# Side-chain changes in a nanobody against a Clostridiales VOC family protein

The starting design was a 116-residue nanobody (VHH), modelled with its three CDR loops and part of its framework against a VOC family protein from a Clostridiales bacterium. All structures and effects on binding described here came from computation, and none from experiment.

Target sequence: MIEVYLSFNGNAAEAAAFYQQVFDAPEPYIMRFSDMPREEQEQTPPGAEDLVMYANVKTYAGDIMMSDMMPGTSVTPNEGVWITFSHEDLGRLRKHFDALAKDGEVIMPLEQTFFSKLYGQVKDKFGFYWMIMSPE

Starting binder sequence: EVQLVESGGGQVETGGSLRLSCQASGSIHGIIYMAWFRQRPGKEREFVATIFFFVPLETYGSSVKGRFTISRDNAKSTVYLQMNSLKPEDTAVYYCYAKKEYSDSWGQGTQVTVSS

Residues are numbered sequentially along each chain, without an antibody numbering scheme. In CDR1, Ile32 and Tyr33 rested on target Met31. In CDR2, Phe52 lay against target Met36 and Met53, and Phe54 against target Tyr5 and Tyr54, while Thr50 and Thr59 hydrogen-bonded to target Glu40. In CDR3, Glu101 formed hydrogen bonds with target Tyr54 and Asn56 and a salt bridge with target Lys58, and Tyr102 touched target Tyr29. Framework residues met the target around Pro37, Glu39, Glu40 and Gln43.

Each round was built on and compared with the best design so far, termed the reference.

## Round 1: F52R

The predicted effect of F52R on binding was an increase. In CDR2, Phe52 had made nonpolar contact with target Met36 and Met53. Arg52 gave up Met36 but stayed against Met53 and hydrogen-bonded to its backbone. Arginine's aliphatic stem and polar tip probably suited a site offering both a methionine side chain and an accessible backbone. Binder Tyr33 also reached target Met53, although binder Leu57 left target Phe33. This design became the reference.

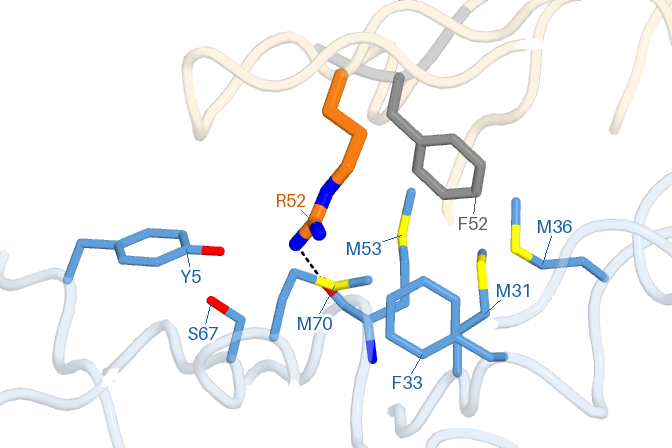
F52R, with the old side chain in gray, the new one in orange and target residues, including Met36 and Met53, in blue. The close-ups each come from a single predicted structure, whose polar contacts are dashed; only those that persist from model to model count as bonds in the text.

## Round 2: F54Y

For F54Y, the computed call was no real difference. Like the phenylalanine it replaced, the CDR2 tyrosine nestled against target Tyr5, Tyr54 and Met65. The added hydroxyl found no evident partner, and Phe54 was retained.

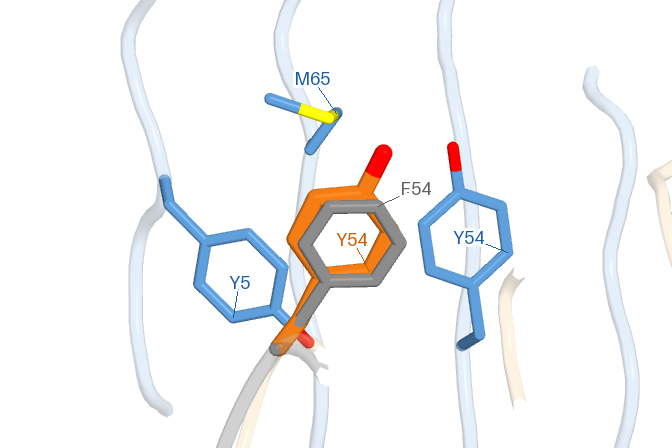
F54Y with target Tyr5, Tyr54 and Met65.

## Round 3: I32R and E101W

Our calculations indicated that I32R with E101W strongly disfavored complex formation. Binder Ile32 had touched target Met31, Met53 and Tyr54, while Glu101 had held the polar network with target Tyr54, Asn56 and Lys58. The variant could not be placed reliably, so its contacts were unknown. Charge in a largely nonpolar site and loss of the carboxylate were both plausible causes. Neither change was kept.

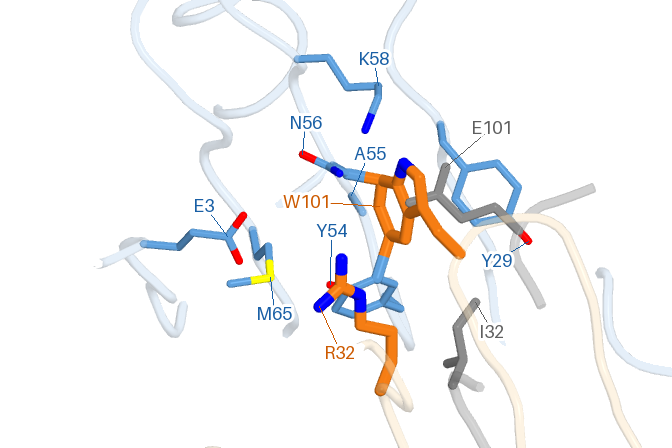
I32R and E101W, with target residues including Tyr29, Tyr54, Asn56 and Lys58.

## Round 4: Y102G

The binder was changed by Y102G, with no net effect on predicted binding. Tyr102 in CDR3 had leaned on target Tyr29, which glycine only grazed, and binder Glu101 lost a backbone hydrogen bond to the same residue. These interactions apparently contributed little. The reference kept Tyr102.

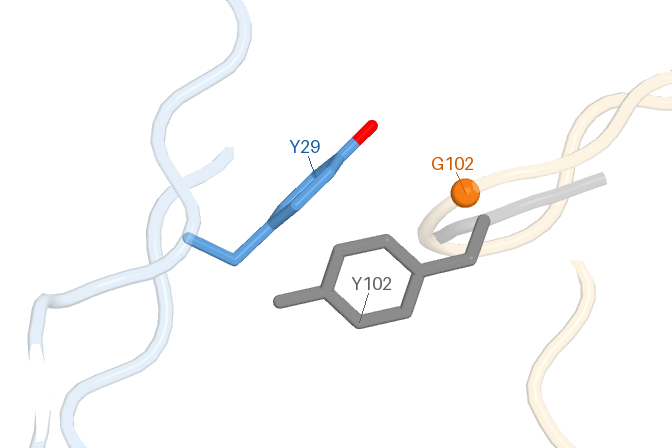
Y102G beside target Tyr29.

## Round 5: V55L

V55L produced essentially no change in modelled binding. Both valine and leucine at this CDR2 position touched target Tyr5. Binder Ile32 and Leu57 regained contact with target Tyr29 and Phe33, respectively, without apparent benefit, and Val55 stayed.

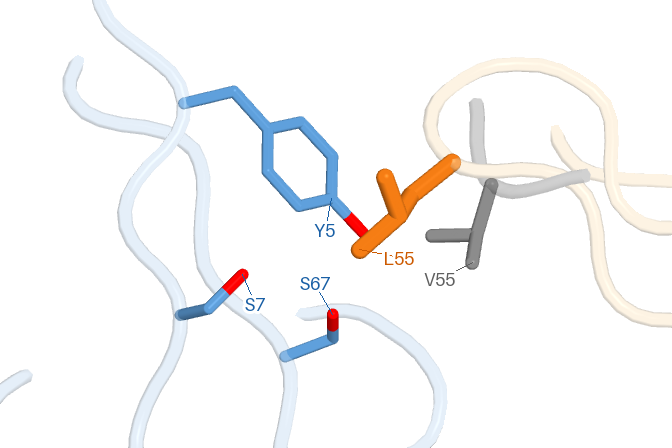
V55L near target Tyr5, Ser7 and Ser67.

## Round 6: V55I

V55I was predicted to bind worse. Isoleucine preserved valine's contact with target Tyr5. Elsewhere, binder Phe37 lost target Glu39 and binder Thr50 settled against target Glu40. These small shifts did not clearly explain why isoleucine fared worse than leucine. The change was discarded.

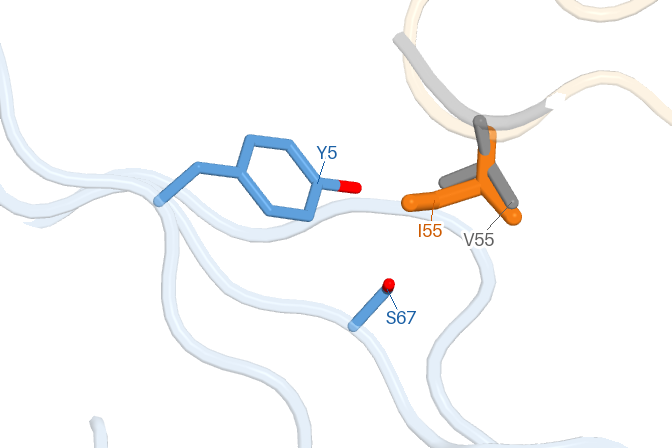
V55I near target Tyr5 and Ser67.

## Round 7: T50N and K100V

Our calculations indicated that T50N with K100V favored complex formation. In CDR2, Asn50 hydrogen-bonded to target Glu40, as Thr50 had. In CDR3, Val100 only brushed target Tyr29, like Lys100 before it. Binder Ile32 gained contact with that tyrosine, while binder Glu101 lost its backbone bond to it. The amide may have met Glu40 at a better angle, or valine may have steadied the loop, but the two contributions could not be separated. Both changes entered the reference.

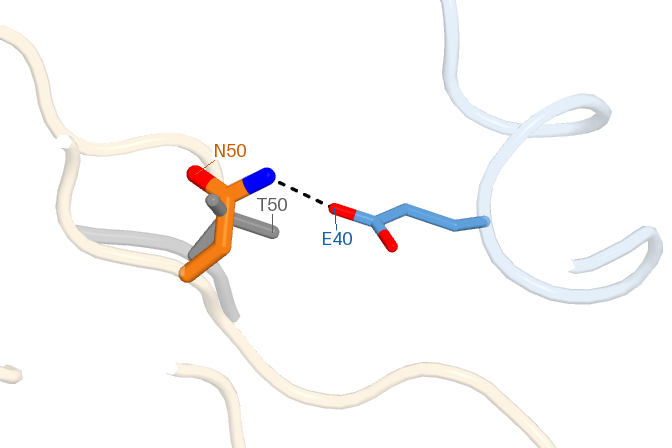
T50N beside target Glu40.

## Round 8: E101Q

Introducing E101Q impaired predicted binding. Gln101 lay against target Tyr29 and formed a backbone hydrogen bond with it, but lost glutamate's hydrogen bonds to target Tyr54 and Asn56 and its salt bridge to target Lys58. Because the two side chains are nearly the same size, the negative charge was probably what held this network together. Glu101 was retained.

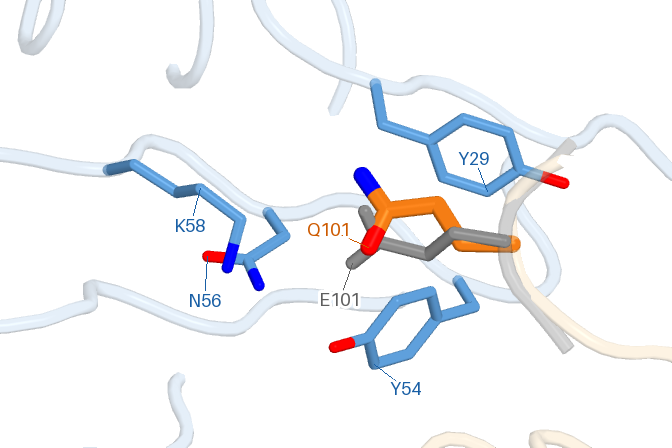
E101Q with target Tyr29, Tyr54, Asn56 and Lys58.

## Round 9: E58T

Computed binding increased with E58T. Neither glutamate nor threonine at this CDR2 position made lasting contact with the target, so the contacts offered no explanation. Removing a negative charge from a binder facing target Glu39 and Glu40 might have helped indirectly. Thr58 was adopted into the reference.

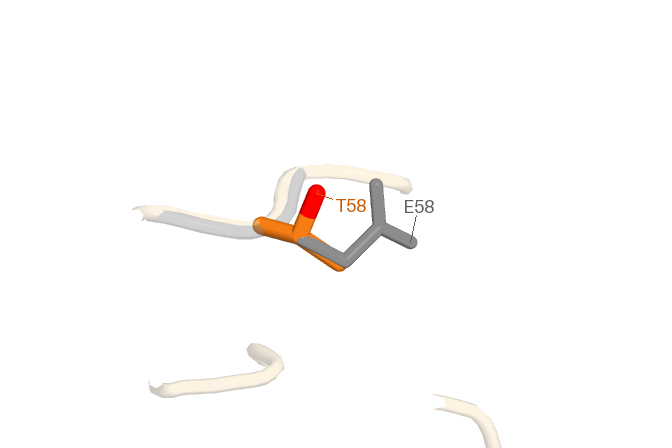
E58T, with no target residue close enough to be drawn.

## Round 10: Y33L and Y97I

For Y33L with Y97I, the computed call was much worse. Tyr33 in CDR1 had spanned target Met31, Met36 and Met53 and hydrogen-bonded to target Glu40, whereas leucine only skimmed Met31 and Met53. Tyr97 in CDR3 had rested on target Pro37, which isoleucine did not hold. The framework also loosened: binder Phe37 lost target Glu39 and Glu40, and binder Arg45 lost its salt bridge to Glu39. The shorter side chains probably left the target's helical region poorly supported, though their individual shares were unclear. Both tyrosines were kept.

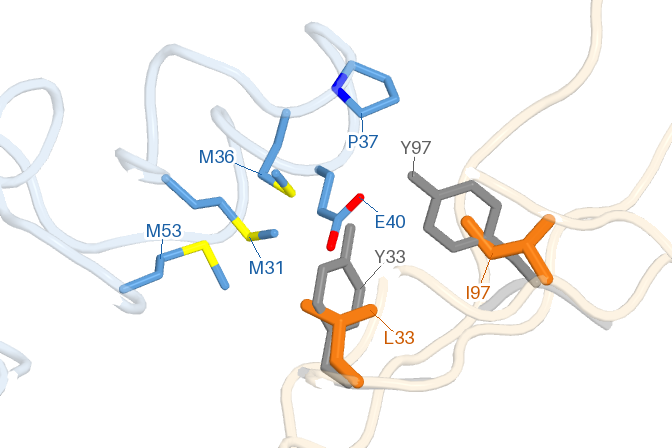
Y33L and Y97I with target Met31, Met36, Pro37, Glu40 and Met53.

## Round 11: E101R

Our calculations indicated that E101R strongly disfavored complex formation. Like glutamine, arginine kept to target Tyr29 and lost the bonds to target Tyr54, Asn56 and Lys58. It also brought a positive charge near Lys58. Replacing attraction with repulsion plausibly explained the heavier penalty, and the reference was unchanged.

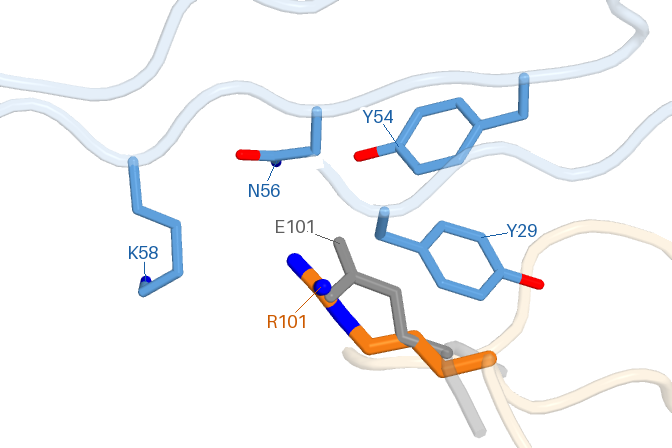
E101R with target Tyr29, Tyr54, Asn56 and Lys58.

## Round 12: Y33A

The binder was changed by Y33A, and predicted binding was impaired. Alanine kept only a marginal contact with target Met53, giving up the tyrosine's contacts with target Met31 and Met36 and its hydrogen bond to target Glu40. New contacts by binder Ile32, Asn50 and Leu57 did not compensate. This suggested that Tyr33 mattered in its own right, linking the methionine surface to the acidic helix, and it was retained.

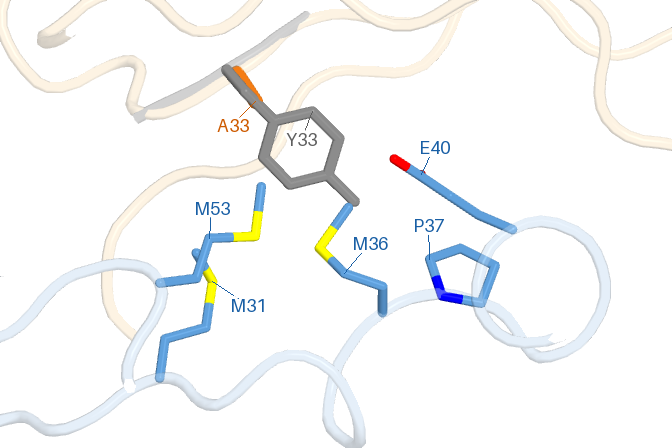
Y33A with target Met31, Met36, Pro37, Glu40 and Met53.

## Round 13: N50D

The modelled change in binding for N50D was a large decrease. Asn50 had hydrogen-bonded to target Glu40, whereas aspartate pressed a negative charge against that carboxylate. Threonine and asparagine can each donate a hydrogen bond, but ionized aspartate cannot, so the loss probably combined a missing bond with repulsion. Asn50 stayed.

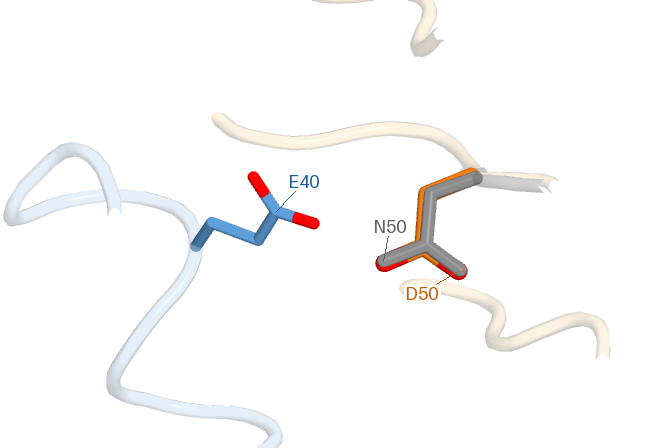
N50D beside target Glu40.

## Round 14: Y102K

Y102K was judged worse for predicted binding. Lysine did not maintain the tyrosine's contact with target Tyr29, and binder Glu101 lost its hydrogen bond to target Tyr54. Since glycine had been tolerated here, loss of the ring was an unlikely sole cause. The positive charge may instead have disturbed the neighboring Glu101. The change was dropped.

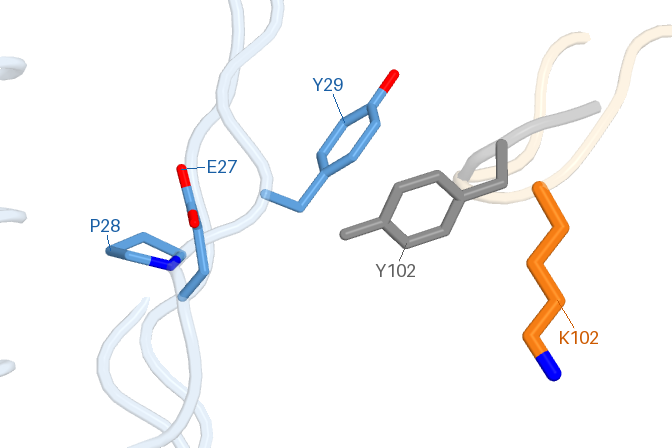
Y102K near target Glu27, Pro28 and Tyr29.

## Round 15: F54Y

Our calculations indicated that F54Y, now made on the updated reference, was roughly neutral toward complex formation. Either ring contacted target Tyr5, Tyr54 and Met65, and the hydroxyl again added no evident interaction. Phe54 remained.

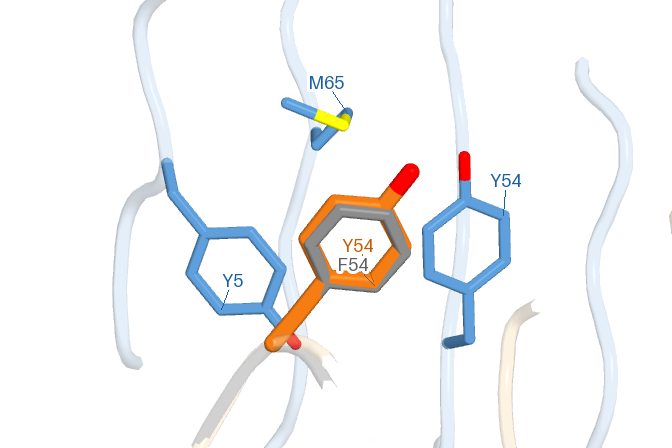
F54Y among target Tyr5, Tyr54 and Met65.

## Round 16: R52F

The reversion R52F severely impaired predicted binding. Phenylalanine recovered contact with target Met36 but could not make arginine's hydrogen bond to the backbone of target Met53. Binder Tyr33 also lost Met53, and binder Phe37 lost target Pro37 and Glu39, although binder Leu57 returned to target Phe33. Together with round 1, this suggested that Arg52 both anchored CDR2 and helped seat nearby residues. Arginine was kept.

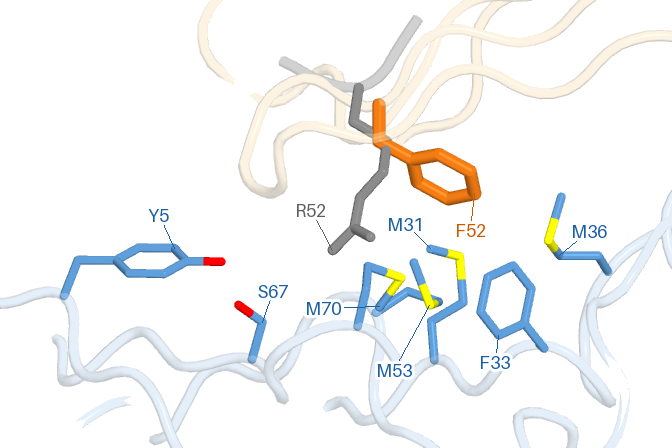
R52F, with target residues including Phe33, Met36 and Met53.

## Round 17: Y97V

Predicted binding decreased with Y97V. Like isoleucine earlier, valine failed to keep the tyrosine's contact with target Pro37. Binder Tyr33 and Phe37 also parted from target Glu40, despite small gains elsewhere. Aromatic rings stack well against proline, and this contact may have held the adjoining target helix in place. Tyr97 was retained.

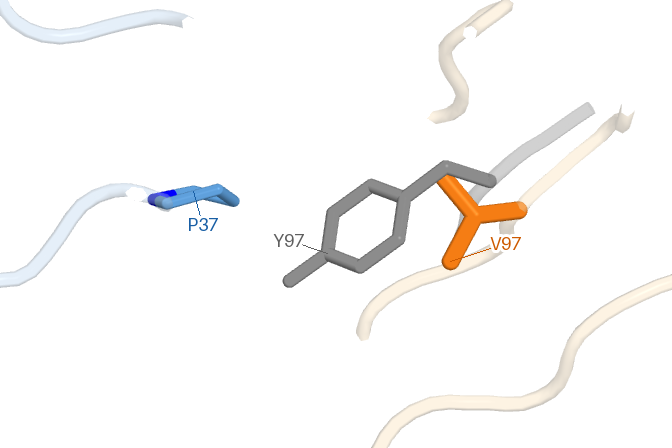
Y97V beside target Pro37.

## Round 18: F54L

For F54L, the computed call was worse. Leucine still touched target Tyr5 and Tyr54 but no longer reached target Met65. With phenylalanine and tyrosine performing alike, the site appeared to favor the reach and flat face of an aromatic ring. The reference kept Phe54.

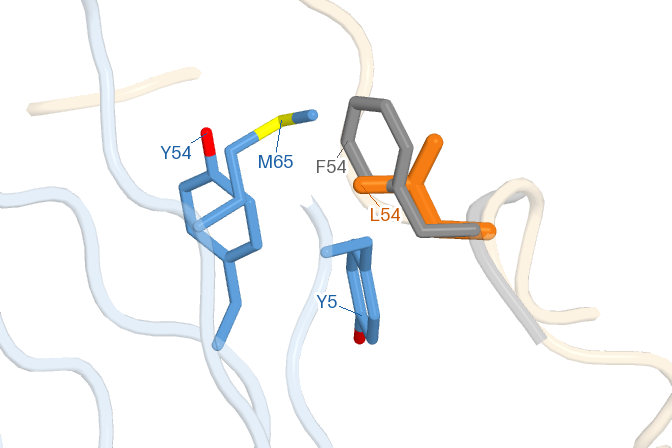
F54L with target Tyr5, Tyr54 and Met65.

## Final design

The best design was the reference established in round 9, carrying T50N, F52R, E58T and K100V. It was predicted to bind far better than the starting design, and its interface was modelled with confidence.

Final binder sequence: EVQLVESGGGQVETGGSLRLSCQASGSIHGIIYMAWFRQRPGKEREFVANIRFFVPLTTYGSSVKGRFTISRDNAKSTVYLQMNSLKPEDTAVYYCYAKVEYSDSWGQGTQVTVSS

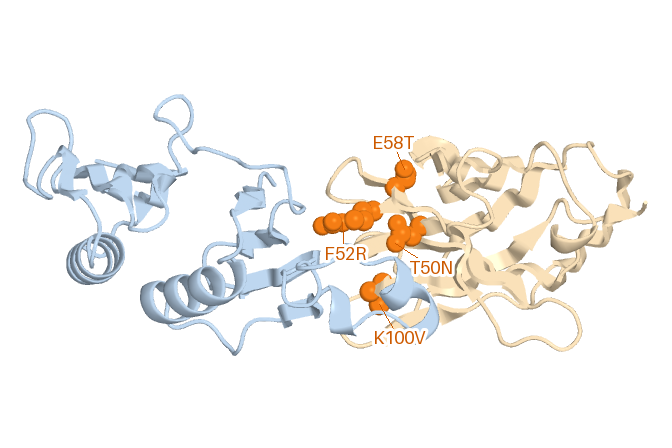
The final complex, with the target in pale blue, the binder in pale orange and side chains that differ from the start as orange spheres.

## What the predictions favor for this target

On the target's strands, the predictions favored arginine at binder position 52 to bond with the backbone of target Met53, and an aromatic ring at position 54 to cover target Tyr5, Tyr54 and Met65. They favored glutamate at position 101, facing target Tyr54, Asn56 and Lys58.

Around the target's acidic helix, they favored a neutral hydrogen-bond donor at binder position 50 for target Glu40, tyrosine at position 33 to join that glutamate to the methionine surface, and tyrosine at position 97 against target Pro37. Framework Phe37, Arg45 and Phe47 of the binder also met this helix but were never varied. Binder Thr58 was favored without a direct contact, and Val100 was supported only in combination with Asn50.

The calculations argued most strongly against placing like charges beside target Glu40 or Lys58 and against returning to phenylalanine at binder position 52. They also disfavored shrinking the aromatic side chains at binder positions 33, 54 and 97. Positions 55 and 102 allowed some latitude, accepting leucine and glycine respectively, but isoleucine at 55 and lysine at 102 were predicted to weaken binding.